Researcher: The target is an Fe-S metabolism associated domain-containing protein from Pseudidiomarina taiwanensis: MRLQVTDSHSAIQGYGQLTDFDLSALREQVRAQAPALRYLVQRSRELKANPSLQVAAHEVFGCEAQVWVRVTLDQDRVQLECYSESRVVNGLLAVLQDALNGASTEQVLAFQVQNYFTALGLADFISESRRNGLQAVVQAIQAAVRSNLANN

The starting design is a 68-residue minibinder: MSLLQRLRRAVRQGDRRRFRRLFREFIRRLRRGELSKEEAFRLFDIFVDPADEDPDADEMYEMMYDAF

Computed backbone of the complex, before any changes:
């Protein structure tokens, strides 16, 4: 049986570049590392300090911990580099990068951060202040994407 | 002074002995269900970074994971 042909608009679900299969696989990884806090600590090790990133131009305001994000476009694909002074925030940023790094600009601009973390089973393990900070990070990424599009 | 305030003070002062006493109290309250969800996550967020610098970091992480 042939699957229905998708176009870019019909496939955009607010989860960045991740498919439903990718989401299911990622949710299972989260479950396997119970509790989810263990998963976040493990993922945090993927992000490394970078003096060229950790500058005022890349700082995201509205987060309790310092967060830096650099956004570039490579032929309509978004490239992200993120880092934080907080271990748990770095875990959250790594999970965020799964959805957004390599995504199209349309997918990044349609991204729904709260729905994404809920779909992964991580929402209940994130404090209110960390949720607010994640919203600020996503808004900063989206603003940078819009700015890059306008300047090209 | 709340557990959260005492923990923030111990971290700011670099007081490892007081930090470890507060960590054990945190674990005790978690296991007994004496913390709200938001209190537990706020405390976890503060404990994780200094716990990672502790020689007993792996034990502290496992105690936190087991208690949640």

What is the site like?

Modeller: It spans helices and loops of the target, mixing hydrophobic residues such as Leu37, Val88 and Phe125 with charged ones such as Arg38, Glu64, Arg87, Asp124 and Arg130. All structures and outcomes here are computed rather than measured. Each candidate is made from, and compared with, the best design so far, called the template.

Researcher: Is F41M+E62S, in binder helices 3 and 4, an upgrade or a downgrade?

Modeller: The starting design has no reliable pose, so what its residues touch is unknown. This is a predicted downgrade. The candidate cannot be placed reliably either, leaving no contacts to explain why.

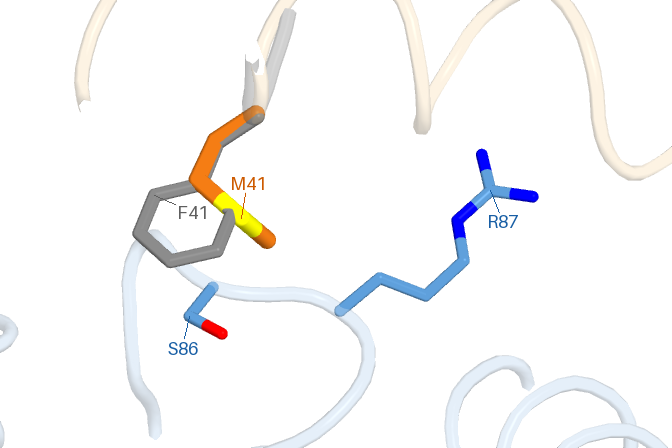
F41M near target Ser86 and Arg87, with the old binder overlaid on the new pose, the old side chain gray, the new one orange and target residues blue. Only one of the repeated predictions is pictured each time, with dashes for its possible hydrogen bonds; the text follows the consensus of the predictions, so the two can differ.

Researcher: Is complex formation favoured or disfavoured by D45P+D49R, which replaces two aspartates in helix 3?

Modeller: Disfavoured, in the prediction, and the pose remains uncertain. Proline tends to disrupt helices, which may contribute.

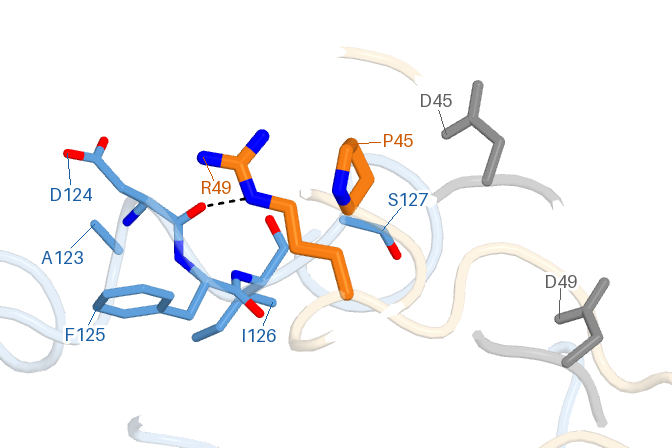
D45P+D49R near target residues Ala123 to Ser127, with the old binder overlaid on the new pose.

Researcher: Could D49L+F68Y, in helix 3 and the terminal loop, give the binder a tighter hold?

Modeller: No, a looser hold is predicted. One mutation removes a charge and the other adds a hydroxyl, but without a dependable pose the cause is unclear.

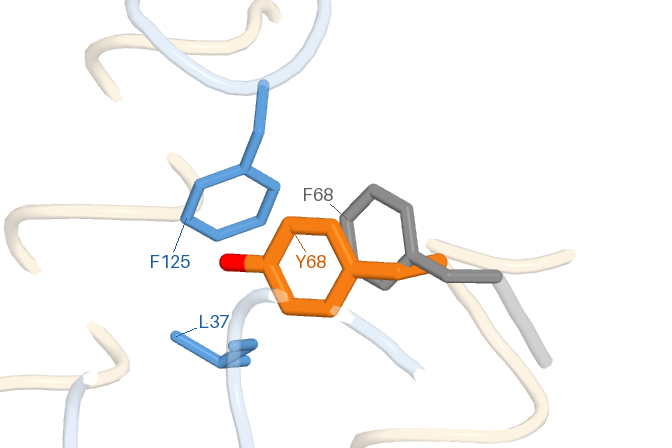
F68Y near target Leu37 and Phe125.

Researcher: Compare D45S+E62R with the template: which binds more tightly?

Modeller: The template is expected to. The candidate has no settled pose, though losing two acids and adding an arginine may suit an arginine-rich site poorly.

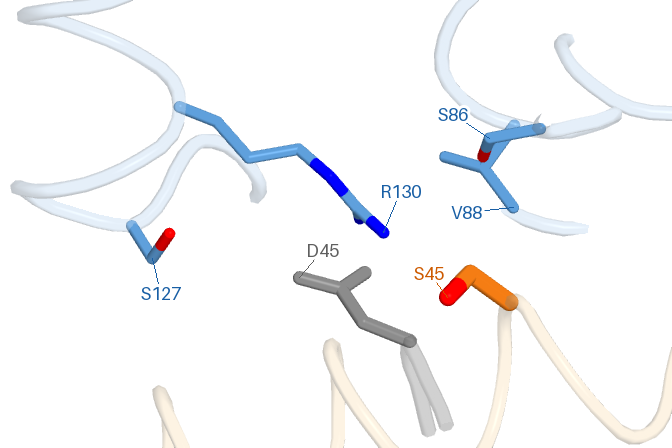
D45S near target Ser86, Val88, Ser127 and Arg130.

Researcher: Does D45N+Y61I make the binder bind better?

Modeller: No, it is predicted to bind worse. Helix 3 loses a charge and helix 4 an aromatic ring, with no trustworthy contacts to show which matters.

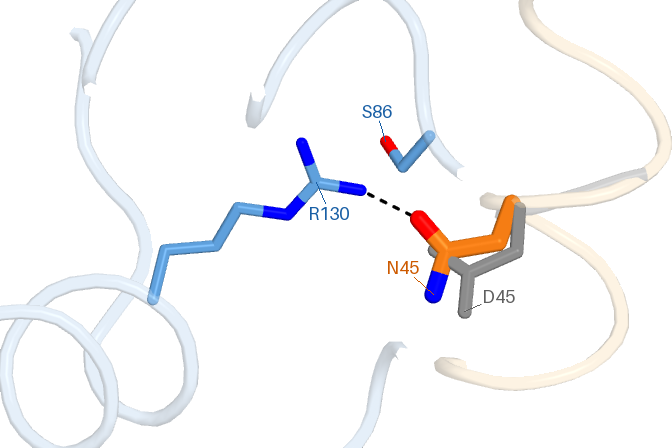
D45N near target Ser86 and Arg130, with the old binder overlaid on the new pose.

Researcher: D45G+Y61F: good idea or bad idea for binding?

Modeller: Predicted binding drops, so the starting design is still the template. Placement stays uncertain, although glycine's flexibility could weaken helix 3.

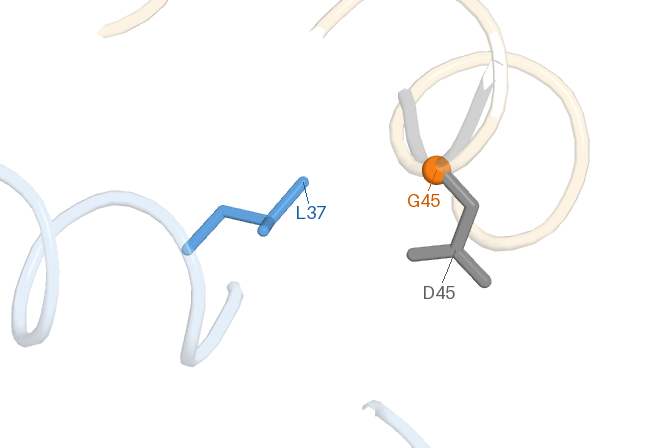
D45G near target Leu37, with the old binder overlaid on the new pose.

Researcher: F41L+D45E changes residues a turn apart on helix 3. Upgrade or downgrade?

Modeller: A large predicted upgrade, and it becomes the template. A defined pose appears, with binder Leu41 nestled against target Leu37, Phe125, Ile126 and Ser127. Binder Glu45 lies against target Val88 and Arg130 and forms a salt bridge with that arginine. Leucine may fit the patch better than a rigid ring, and glutamate reaches one carbon farther than aspartate, but neither mutation can be credited alone.

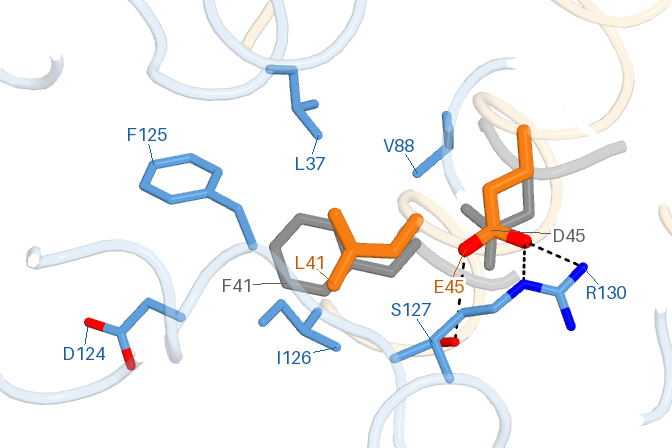
F41L+D45E near target Leu37, Val88, Phe125, Ile126, Ser127 and Arg130.

Researcher: Is complex formation favoured or disfavoured by E38F+L41Y?

Modeller: Binder Glu38, in helix 3, touches target Ser127 and Glu128, hydrogen bonding to the latter's backbone despite their like charges. Binder Leu41 occupies the patch just described. Formation is strongly disfavoured in the prediction, and the defined pose disappears. Two aromatic rings may crowd this stretch of the target.

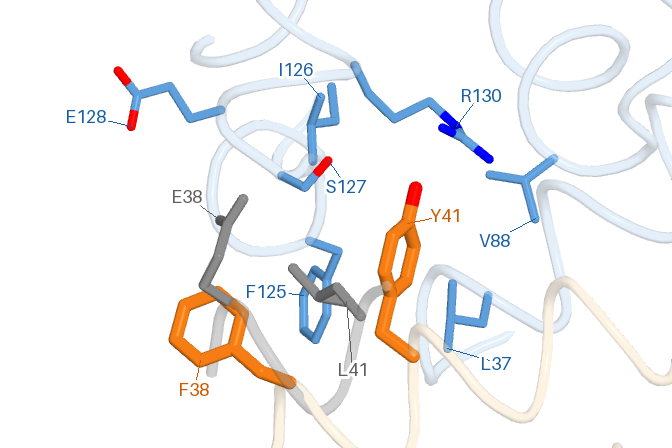
E38F+L41Y near target Leu37, Phe125, Ser127 and Glu128.

Researcher: Could K37Y+E45F, both in helix 3, tighten the hold?

Modeller: Binder Lys37 and Glu45 form salt bridges with target Asp124 and Arg130, respectively. The modelled hold is far looser, with no reliable pose. Neutral aromatics cannot replace either charge pair, a likely reason.

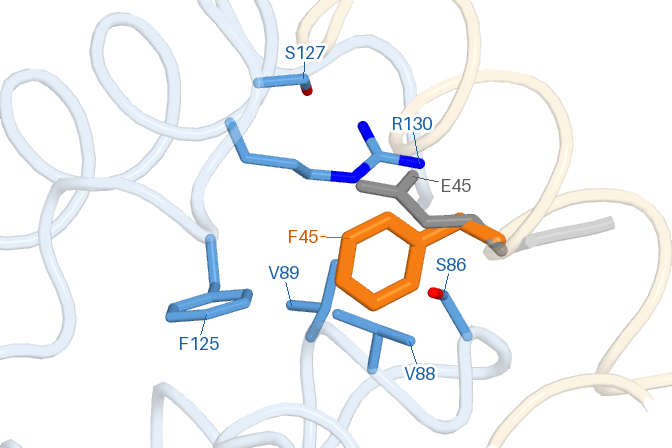
E45F near target Val88, Phe125 and Arg130, with the candidate overlaid on the template's pose.

Researcher: Which binds more tightly, F44W+V48E or the template?

Modeller: On helix 3, binder Phe44 rests against target Leu37, Val41 and Val88, while binder Val48 makes a backbone hydrogen bond to target Arg87. The template is predicted to bind far more tightly. The new Trp44 only grazes target Val88. The new Glu48 touches that valine, hydrogen bonds to target Ser86 and pairs with target Arg130. However, binder Glu45 now sits near the like-charged target Glu64, and binder Leu41 leaves target Leu37. The added polar contacts apparently cannot offset poorer packing and repulsion.

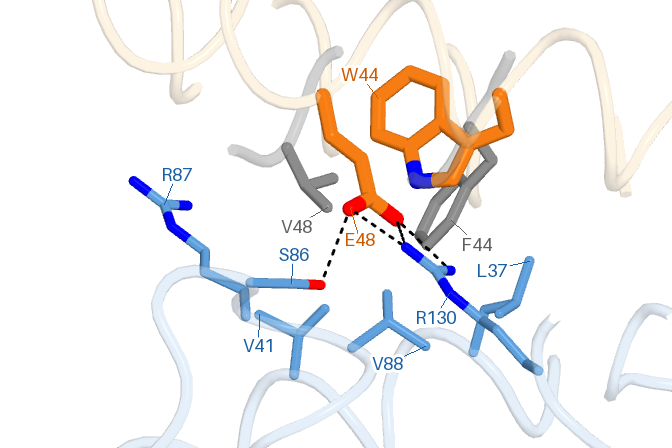
F44W+V48E near target Leu37, Val41, Ser86, Val88 and Arg130.

Researcher: Does E38D+L41Y improve binding?

Modeller: Binder Glu38 holds the backbone of target Glu128, and binder Leu41 covers the patch around target Phe125. Computed binding is far worse. The shorter Asp38 keeps only target Ser127. The new Tyr41 touches target Leu37, Asp124 and Phe125 and hydrogen bonds to the aspartate's backbone, but loses target Ile126 and Ser127. That new bond may be poor compensation for the contacts given up.

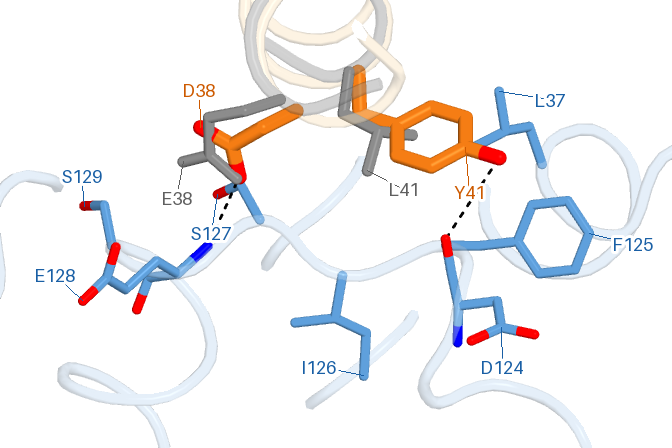
E38D+L41Y near target Leu37 and Asp124 to Ser129.

Researcher: E45Q+E62D: good idea or bad idea?

Modeller: Binder Glu45 pairs with target Arg130, and binder Glu62 with target Arg38. Predicted binding drops sharply, and the pose becomes uncertain. Glutamine keeps the length without the charge, and aspartate the charge without the length, so either salt bridge could suffer.

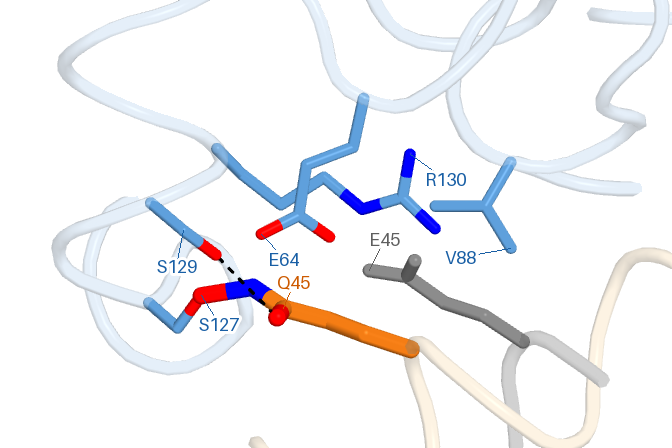
E45Q near target Glu64, Val88, Ser127 and Arg130.

Researcher: Is E38M+Y65F an upgrade or a downgrade?

Modeller: Binder Glu38 contacts target Ser127 and Glu128, while binder Tyr65, in helix 4, leans on target Pro35, Leu37 and Arg38. It is a large predicted downgrade. The new Phe65 keeps those partners and adds target Val41, but Met38 reaches only target Ser127. Binder Lys37 trades its salt bridge with target Asp124 for packing and a backbone hydrogen bond, and binder Leu41 loses target Ile126. A weakened grip on that loop may outweigh relieving the repulsion at target Glu128.

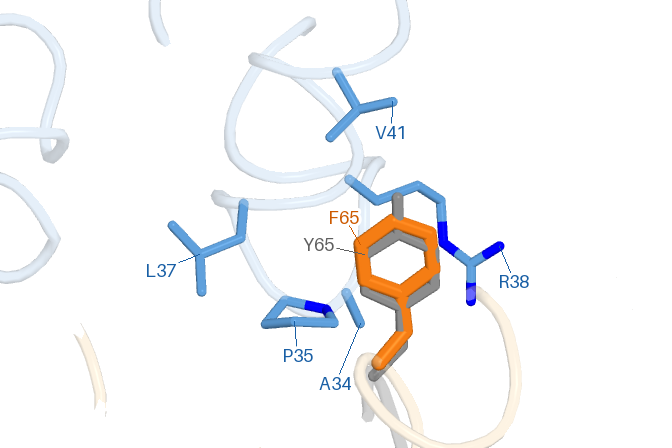
Y65F near target Pro35, Leu37, Arg38 and Val41.

Researcher: Does Y65H+F68H favour or disfavour complex formation?

Modeller: Binder Tyr65 and Phe68 both cover target Pro35 and Leu37. The prediction strongly disfavours formation and gives no dependable pose. Smaller, more polar histidines probably cover this hydrophobic surface less well.

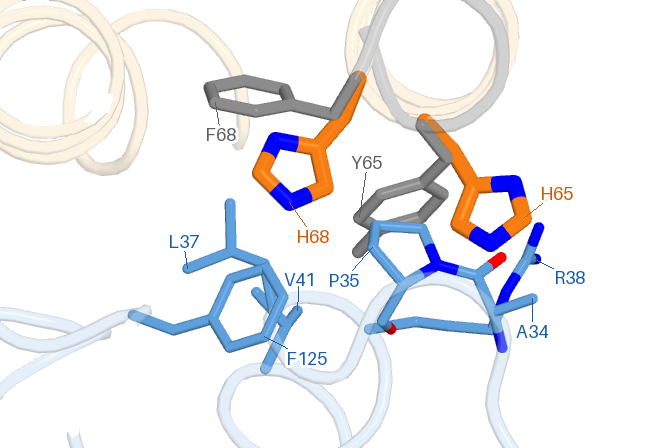
Y65H+F68H near target Pro35, Leu37, Arg38 and Phe125, with the candidate overlaid on the template's pose.

Researcher: Could L41Y+E62D give a tighter hold?

Modeller: Binder Leu41 sits against target Leu37 and Phe125 to Ser127, and binder Glu62 pairs with target Arg38. A far looser hold is expected, with no clear placement. Every candidate with Tyr41 so far fares badly, suggesting excess bulk, but each carries a second mutation, here a shortened acid.

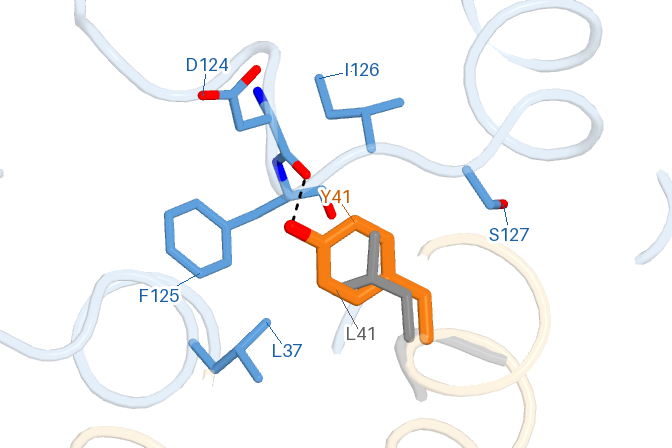
L41Y near target Leu37 and Asp124 to Ser127.

Researcher: Between F44K+E62W and the template, which binds more tightly?

Modeller: Binder Phe44 covers target Leu37, Val41 and Val88, and binder Glu62 bridges to target Arg38. The template wins by a wide predicted margin, and the candidate has no settled pose. Putting a charge on a hydrophobic patch while removing a salt bridge plausibly explains it.

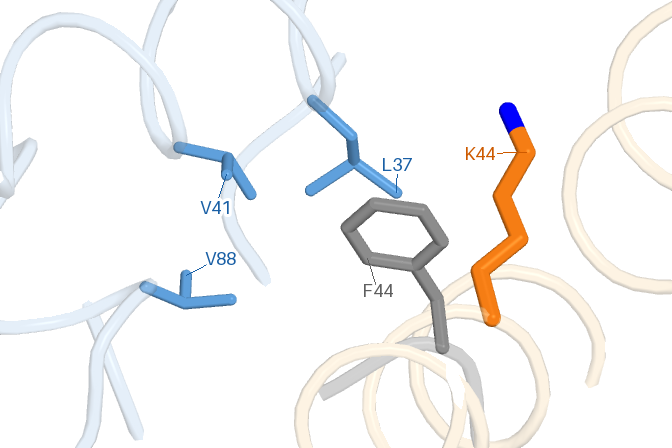
F44K near target Leu37, Val41 and Val88.

Researcher: Does Y61F+F68Y make it bind better?

Modeller: Binder Tyr61 hydrogen bonds to target Arg87, and binder Phe68 touches target Pro35 and Leu37. Modelled binding is far worse. The pose shifts: the new Phe61 meets target Pro35 and Arg38, while the new Tyr68 touches target Phe125 and hydrogen bonds to the backbone of target Asp124. Binder Asp49 gains a salt bridge with target Arg87, but binder Phe44 leaves target Val41 and Val88, which may be the greater cost.

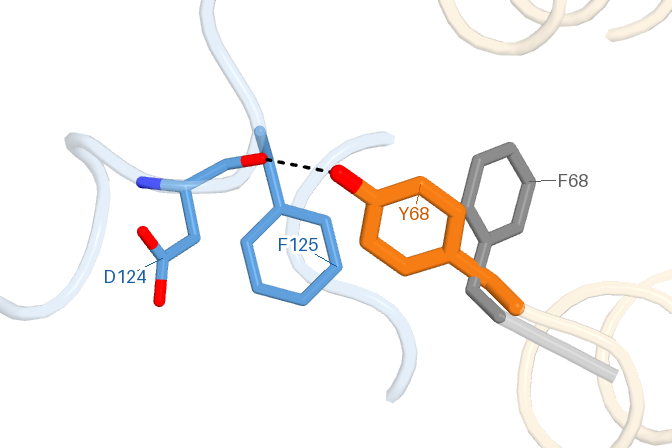
F68Y near target Asp124 and Phe125, with the old binder overlaid on the new pose.

Researcher: V48W+Y61Q: good or bad for binding?

Modeller: Binder Val48, through its backbone, and Tyr61 both hydrogen bond to target Arg87. Predicted binding falls steeply. The new Trp48 lies against target Val41 and Arg87, but Gln61 finds no lasting partner. Binder Asp49 swaps its hydrogen bond to that arginine's backbone for a salt bridge. Disturbing the hydrogen bonds around the arginine may be responsible.

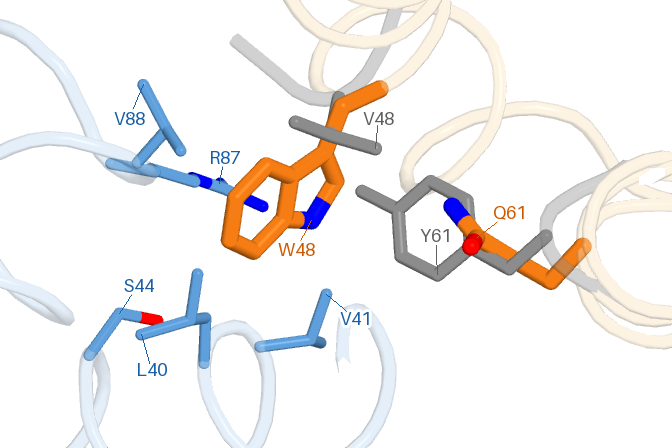
V48W+Y61Q near target Val41, Arg87 and Val88.

Researcher: Is R42E+P50G, both in helix 3, an upgrade or a downgrade?

Modeller: Binder Arg42 forms a salt bridge with target Glu64, while binder Pro50 makes no consistent contact. It is a predicted upgrade and becomes the template. The new Glu42 only brushes target Ser127, and Gly50 has no regular partner. Binder Val48 gains contact with target Val41 but loses its backbone bond to target Arg87, and binder Tyr65 leaves target Leu37. These contacts do not readily explain the gain. Removing proline might relax the helix, or extra negative charge might suit the target's arginines, but the mutations are not tested separately.

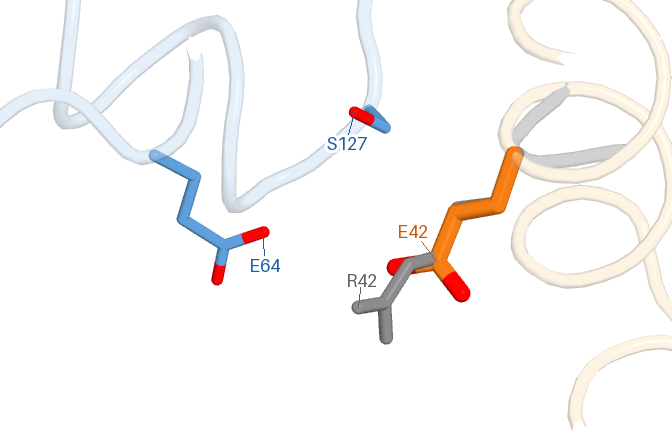
R42E near target Glu64 and Ser127.

Researcher: Which design is best overall?

Modeller: The one carrying F41L+R42E+D45E+P50G, with a confidently modelled interface and far better predicted binding than the start: MSLLQRLRRAVRQGDRRRFRRLFREFIRRLRRGELSKEEALELFEIFVDGADEDPDADEMYEMMYDAF

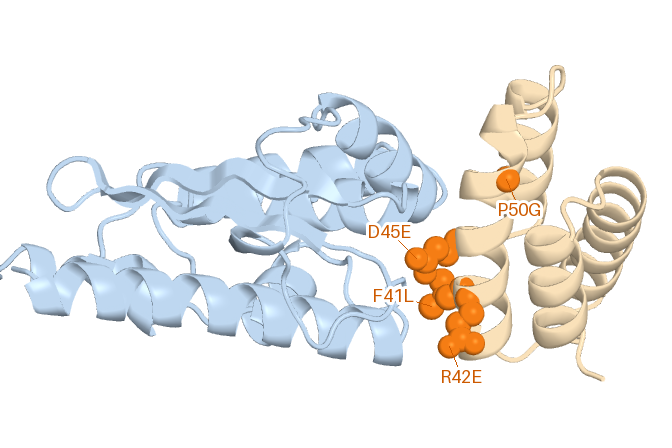
The whole final complex, with the target pale blue, the binder pale orange and side chains that differ from the start as orange spheres.

Researcher: What does this target want from a binder?

Modeller: The predictions favour a hydrophobic centre bordered by matched charges. On helix 3, that means a medium-sized aliphatic Leu41 against target Leu37 and Phe125 to Ser127, an aromatic Phe44 on target Leu37, Val41 and Val88, and a compact Val48 beside target Val41 and Arg87. The binder's aromatic Tyr65 and Phe68 cover the area around target Pro35.

Around that centre, they favour long acidic side chains at binder positions 45 and 62, reaching target Arg130 and Arg38. Binder Asp52 pairs with target Arg87 and binder Lys37 with target Asp124, while binder Glu38 and Asp49 hydrogen bond to the target backbone at Glu128 and Arg87.

They argue against tyrosine at binder position 41, tryptophan or charge at 44 and 48, histidines at 65 and 68, replacing Tyr61, and shortening or neutralising Glu38, Glu45 or Glu62. Because the mutations all come in pairs, each single-position preference remains an inference.